# Nanobody substitutions against a bacterial HEAT repeat protein

A tyrosine on a helix, with a methionine about a turn away and charged side chains nearby, marks the site considered here on a bacterial HEAT repeat domain-containing protein. The binder is a nanobody (VHH). All structures and outcomes below are predictions from a model, plausible but untested by experiment.

Target sequence: MRRAVTEGLRIWTSRDYFKQHPEIAVQLLSKLNDDESEYVRKSVGNALKDISKKHEKLVINELEQWDLSKKTINQVYKYAMKYIQKKGGHAL

Starting nanobody: ELQLVESGGGLVQAGGSLTVSCAASGDSLSFYPTGWSRQAPGKERELVAEIDVARIITYADTVKGRFTISRDNAKNTLYLQMNSLKPEDTAMYYCAAREGKNPKRSTEHWGQGTQVTVSG

The two are predicted to dock like this:
Amino acid sequence: MRRAVTEGLRIWTSRDYFKQHPEIAVQLLSKLNDDESEYVRKSVGNALKDISKKHEKLVINELEQWDLSKKTINQVYKYAMKYIQKKGGHAL
Amino acid sequence: ELQLVESGGGLVQAGGSLTVSCAASGDSLSFYPTGWSRQAPGKERELVAEIDVARIITYADTVKGRFTISRDNAKNTLYLQMNSLKPEDTAMYYCAAREGKNPKRSTEHWGQGTQVTVSG
Repeated sequence: MRRAVTEGLRIWTSRDYFKQHPEIAVQLLSKLNDDESEYVRKSVGNALKDISKKHEKLVINELEQWDLSKKTINQVYKYAMKYIQKKGGHAL
Repeated sequence: ELQLVESGGGLVQAGGSLTVSCAASGDSLSFYPTGWSRQAPGKERELVAEIDVARIITYADTVKGRFTISRDNAKNTLYLQMNSLKPEDTAMYYCAAREGKNPKRSTEHWGQGTQVTVSG
């Protein structure tokens, strides 16, 4: 369990591999959206935010499936949405 | 907790224009799909227009080309500009935001509505 969590984070930090495979990164990060560690949740959210800068639709499609009624998941969602949220703030 | 308050409704002549507003507080509208629905007396509430989190806009067929939805994230306010109004547009107009896509676990936030009446 802990090894799978840390390997998901390591795979994400290998940016060159995941630049070619953003869908895999999003899937792995999503499995950690309710981790009991706030450090892990913040890292997951910020990673998804960074991916969303070039892969907005991919990240949104995944986030739409999340159970936002859970506060831990909602926290990750808001980190993940920060870039998308700001991008929309001045045009609409 | 997200709270929504509509304003700007009123009486307008057929062919006229009106803009209604929805001020949000407690959370940011930009995190959620948000939109306008309307309910005429004796009818079911119907979706009028919606902006999703990807900023994709959907309109009901009955209002396409006449109504424009917009959102000002700095003011945390959603708008509906209504042009070429017809008597059948008469309804109570409601602002709504939806937390999540799963119907069993999503929470819908609704305002109290603002009345739009089109005469003529």

Residues are numbered sequentially along each chain, not by an antibody scheme. Each variant is made from and compared with the reference, the best nanobody so far.

Variant 1. Changing Gly100 to Pro and Lys101 to Leu, both in CDR3, is predicted to be harmful. In the reference, Lys101 forms a salt bridge with target Glu64, while Gly100 only grazes target Leu68. The variant cannot be placed reliably on the target. Leucine removes a charge and proline restricts the backbone, so either could be responsible.

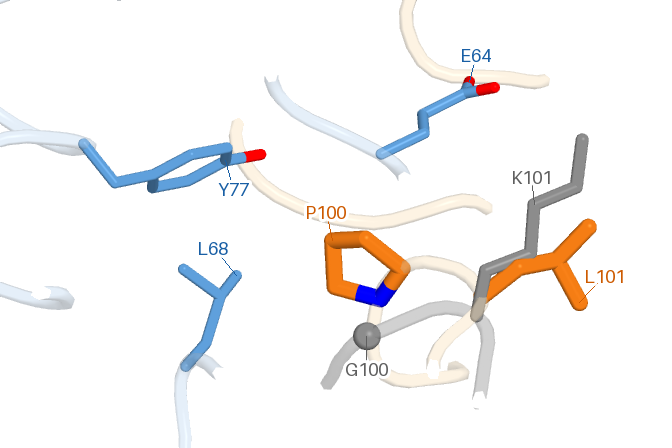
Gly100 to Pro and Lys101 to Leu, with old side chains in gray, new ones in orange, and target Glu64, Leu68 and Tyr77 in blue. In every panel, a dashed line is a polar contact in that particular model; the description keeps to bonds found in a majority of the models.

Variant 2. With Phe31 to Glu in CDR1 and Gly100 to Phe in CDR3, the modelled interface deteriorates. Phe31 lies against target Tyr77, Lys78, Met81 and Gln85, with a backbone hydrogen bond to Tyr77. No dependable arrangement emerges for the variant. A carboxylate probably suits this partly nonpolar patch poorly, though the two substitutions cannot be judged separately.

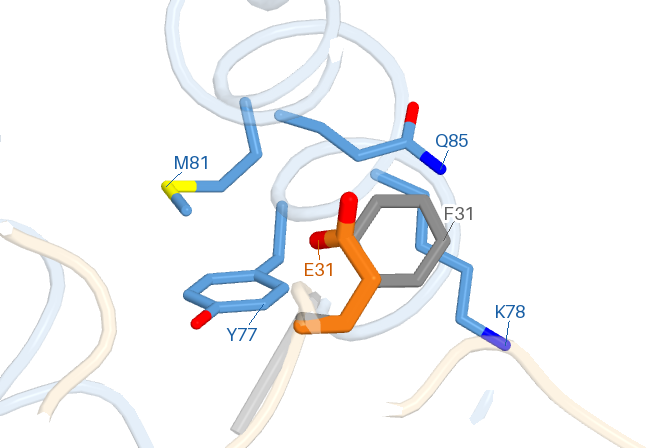
Phe31 to Glu, laid onto the reference pose, with target Tyr77, Lys78, Met81 and Gln85.

Variant 3. Arg55 to Tyr, in CDR2, is predicted to be harmful. The arginine pairs with target Glu56 and rests against Lys87, Gly88 and Leu92. Tyrosine removes the like charge beside target Lys87, yet leaves the nanobody's position uncertain, which suggests that the salt bridge outweighs that repulsion.

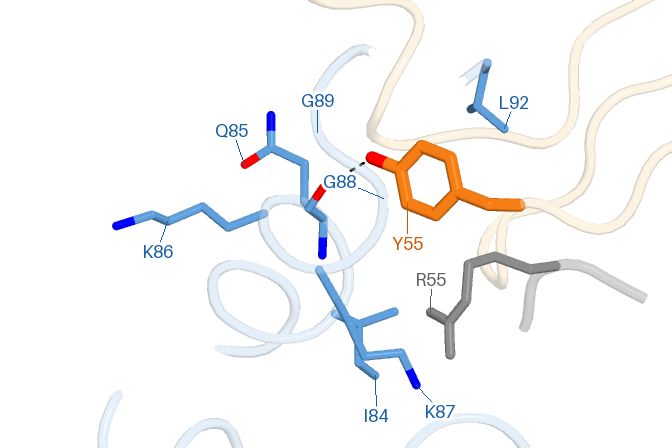
Arg55 to Tyr, with target Ile84, Lys87, Gly88 and Leu92.

Variant 4. The modelled interface deteriorates on changing Phe31 to Gln in CDR1. No convincing complex remains once the ring is gone. Glutamine is neutral, so the likely cause is the loss of a broad hydrophobic face against target Tyr77 and Met81. The starting design is still the reference.

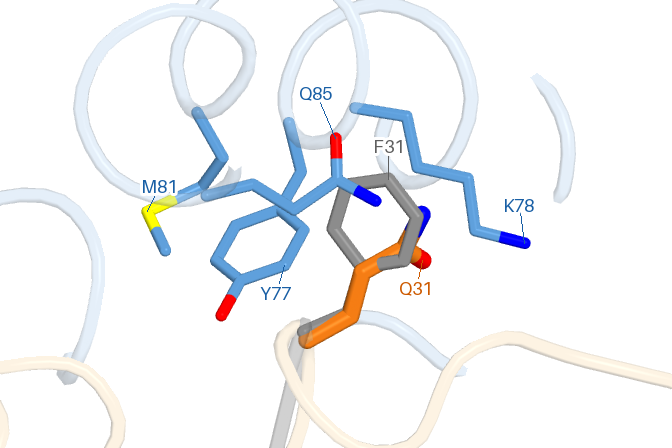
Phe31 to Gln, laid onto the reference pose, with target Tyr77, Lys78, Met81 and Gln85.

Variant 5. Arg105 to Tyr, in CDR3, is predicted to be very helpful. Arginine forms a salt bridge with target Asp67, whereas tyrosine lies against both Asp67 and Trp66. Nearby, the nanobody's Asn102 gains hydrogen bonds to the backbone of target Glu64 and Gln65, and settles against Gln65. The ring seems to seat CDR3 better along this stretch, more than repaying the lost charge pair. This variant becomes the reference.

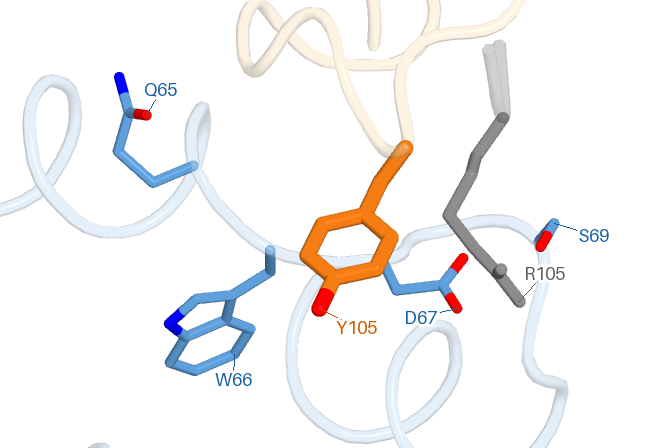
Arg105 to Tyr, with target Gln65, Trp66, Asp67 and Ser69.

Variant 6. With Glu99 to Gln in CDR3, the modelled interface improves. Both residues merely brush target Leu68, so the contacts do not explain the gain. Removing a negative charge may help a loop that faces target Glu64 and Asp67. Gln99 is carried forward with Tyr105.

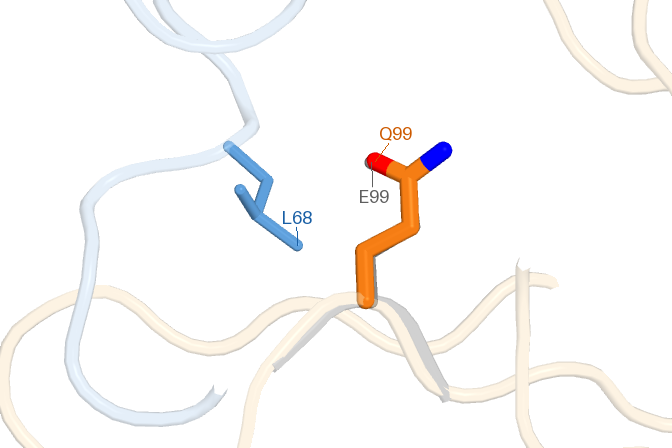
Glu99 to Gln, with target Leu68.

Variant 7. Ala54 to Asp, in CDR2, is predicted to be very harmful. Either side chain makes only marginal contact with target Glu56 and Ile60. Charges act beyond touching distance, however, and aspartate is plausibly repelled by that glutamate and poorly accommodated beside the nonpolar isoleucine. Alanine stays.

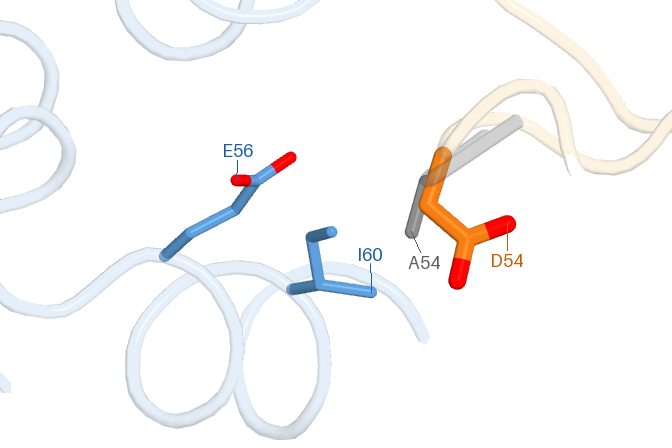
Ala54 to Asp, with target Glu56 and Ile60.

Variant 8. Combining Val53 to Leu in CDR2 with Gly100 to His in CDR3 improves the modelled interface. Valine touches target Ile60 and Met81, while leucine keeps only Ile60. Glycine skims target Glu64 and Leu68, and histidine finds no consistent partner. Elsewhere in the nanobody, Gln99 gains packing against target Glu64, Tyr32 loses its hydrogen bond to target Asn74 and its contact with Tyr77, and Arg55 loses a hydrogen bond to the backbone of target Ile84. This mixed exchange does not readily explain the gain, and neither substitution can be credited alone. Both enter the reference.

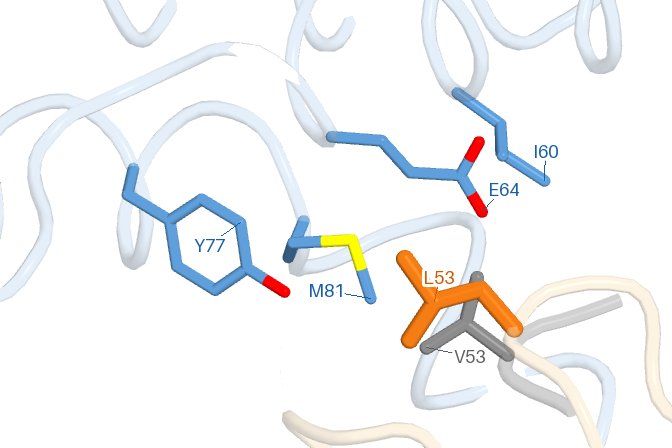
Val53 to Leu, with target Ile60, Glu64, Tyr77 and Met81.

Variant 9. With Arg55 to Gly in CDR2 and Tyr105 to Lys in CDR3, the modelled interface deteriorates sharply. The nanobody gives up both its salt bridge to target Glu56 and its ring against target Trp66 and Asp67, and has no well-defined placement. Variants 3 and 5 suggest that both losses matter, but their shares are unknown.

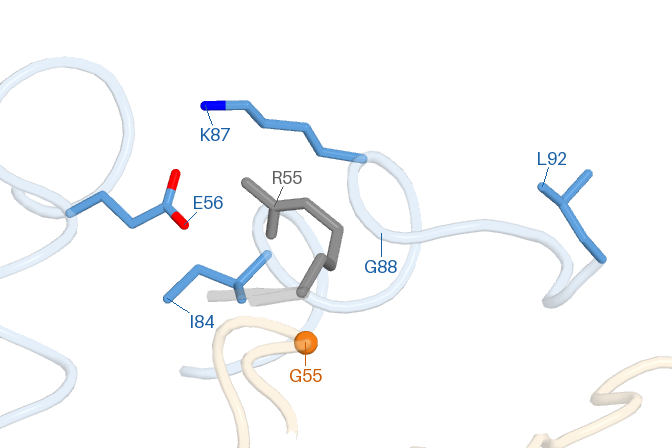
Arg55 to Gly, with target Glu56, Ile84, Lys87, Gly88 and Leu92.

Variant 10. Tyr32 to Asp, in CDR1, is predicted to be strongly harmful. Tyrosine leans on target Leu68 in the reference, and with aspartate the model cannot settle on a complex. A short, charged side chain is probably a poor replacement for a ring covering a leucine.

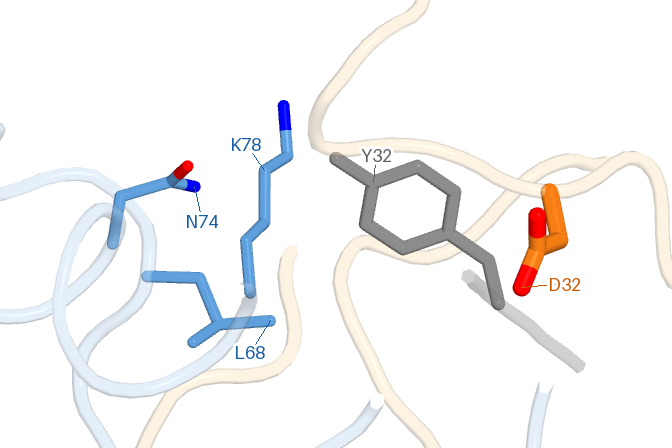
Tyr32 to Asp, laid onto the reference pose, with target Leu68, Asn74 and Lys78.

Variant 11. Leu53 to Lys in CDR2, together with Gln99 to Asn in CDR3, is predicted to be very harmful. Leu53 sits against target Ile60, while Gln99 now contacts target Glu64 and Leu68 and hydrogen-bonds to Tyr77. The variant's position is unresolved. Lysine would bring charge to a hydrophobic contact, and asparagine may be too short to reach glutamine's partners; either could account for the result.

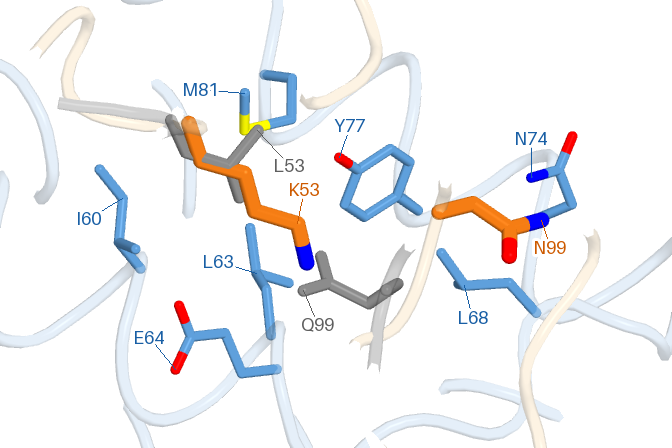
Leu53 to Lys and Gln99 to Asn, with target Ile60, Glu64, Leu68, Tyr77 and Met81.

Variant 12. On changing Asp27 to Asn in CDR1, the modelled interface deteriorates. The salt bridge with target Lys78 dwindles to a glancing contact. The nanobody's Ser28 gains a hydrogen bond to target Gln85, but its framework loses Asn73 packing and an Ala74 backbone hydrogen bond, both with target His90. Because asparagine nearly matches aspartate in shape, the missing charge is the likely cause.

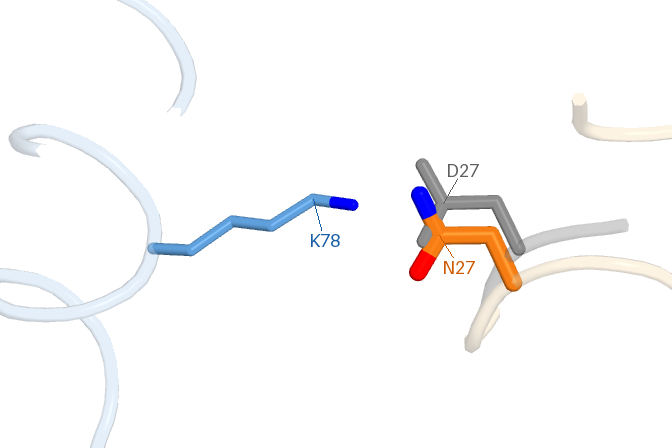
Asp27 to Asn, with target Lys78.

Variant 13. Asp27 to Leu, at the same position, is predicted to be strongly harmful. Leucine holds no lasting contact with target Lys78 or any other target residue. The nanobody's Arg55 regains its hydrogen bond to the backbone of target Ile84, but CDR3 loses the packing of Gln99 against target Glu64 and the hydrogen bond from Asn102 to target Gln65. Leucine may fare worse than asparagine because it offers the lysine neither a charge nor a polar group.

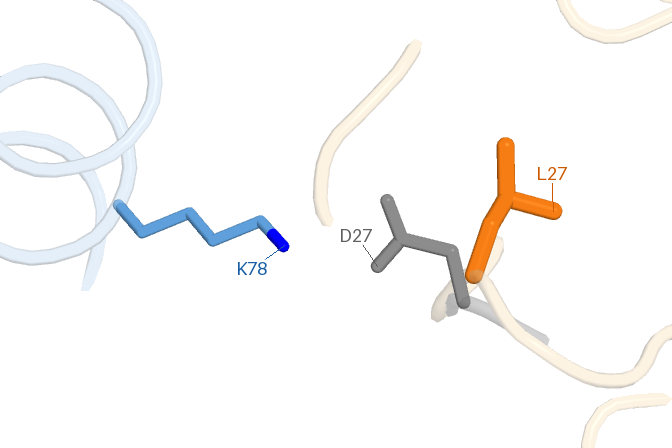
Asp27 to Leu, with target Lys78.

Variant 14. With Asn102 to Tyr in CDR3, the modelled interface deteriorates. Tyrosine still rests against target Gln65 but lacks asparagine's hydrogen bond to its backbone. The nanobody's His100 gains a hydrogen bond to the backbone of target Trp66 and contact with Asp67, while its Gln99 loses packing against target Glu64. The new contacts apparently do not replace the anchoring provided by the small amide.

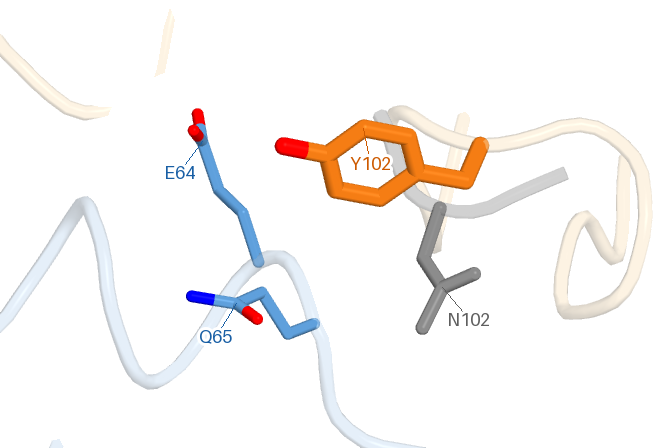
Asn102 to Tyr, with target Glu64 and Gln65.

Variant 15. Ile51 to Thr, in CDR2, is predicted to be very harmful. Isoleucine scarcely reaches target Leu92, yet the variant yields no trustworthy complex. So slight a contact does not explain the effect. The isoleucine may instead support the shape of CDR2 from within the nanobody.

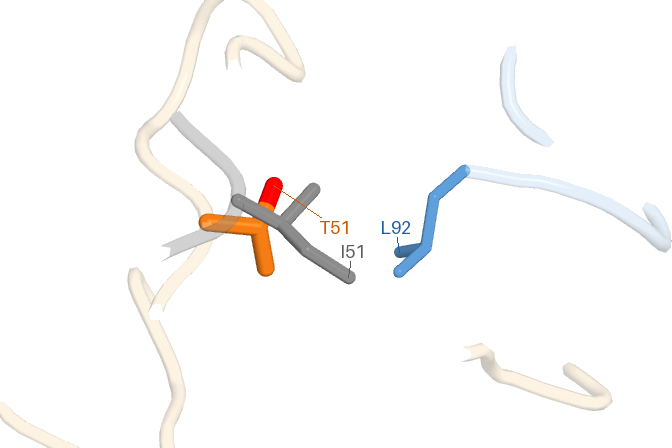
Ile51 to Thr, with target Leu92.

Variant 16. The modelled interface deteriorates greatly with Gln99 to Ser and Thr107 to Phe, both in CDR3. The variant cannot be positioned with any certainty. Serine is probably too short to reproduce glutamine's contacts with target Glu64, Leu68 and Tyr77, and phenylalanine might crowd a spot where threonine just grazes target Ser69. Their effects cannot be separated.

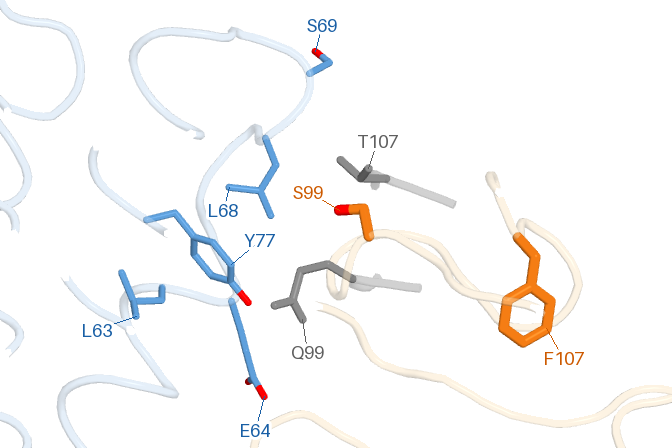
Gln99 to Ser and Thr107 to Phe, with target Glu64, Leu68, Ser69 and Tyr77.

The best design overall is variant 8, which carries Val53 to Leu, Glu99 to Gln, Gly100 to His and Arg105 to Tyr. It ranks far above the start, and its interface is predicted with confidence.

Final nanobody: ELQLVESGGGLVQAGGSLTVSCAASGDSLSFYPTGWSRQAPGKERELVAEIDLARIITYADTVKGRFTISRDNAKNTLYLQMNSLKPEDTAMYYCAARQHKNPKYSTEHWGQGTQVTVSG

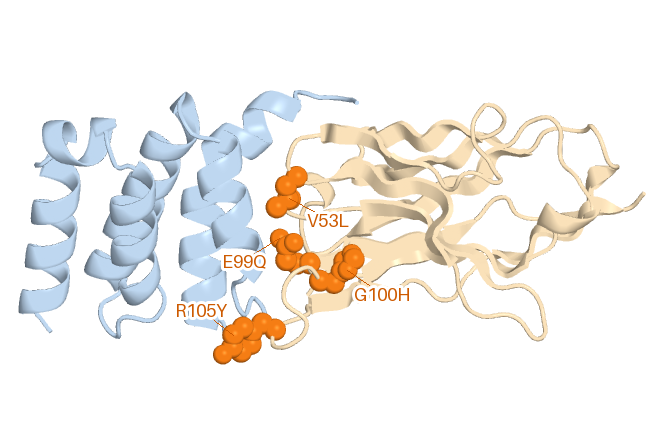
The whole final complex, with the target in pale blue, the nanobody in pale orange and the side chains that differ from the start as orange spheres.

The predictions favor a binder that covers this target's nonpolar surfaces with aromatic and aliphatic side chains: Phe31 on target Tyr77 and Met81, Tyr32 on target Leu68, Leu53 on target Ile60, and Tyr105 on target Trp66 and Asp67. Leu53 is supported only in combination with His100. Charge is favored at two binder positions, an acid at 27 facing target Lys78 and an arginine at 55 facing target Glu56.

In CDR3 the predictions prefer neutral amides, with Gln99 reaching target Tyr77 and Asn102 bonding to the backbone of target Gln65. The binder's Ser30 also hydrogen-bonds to target Gln85, and its framework residues Arg71, Asn73 and Ala74 hold the backbone of the target's C-terminal tail, though no variant tests these positions. The changes to avoid in the binder, according to the model, are replacing the rings at 31 or 32 with smaller polar groups, removing the charges at 27 or 55, placing an acid at 54 or 99, and exchanging Ile51 for a small polar residue, however little of the target it touches.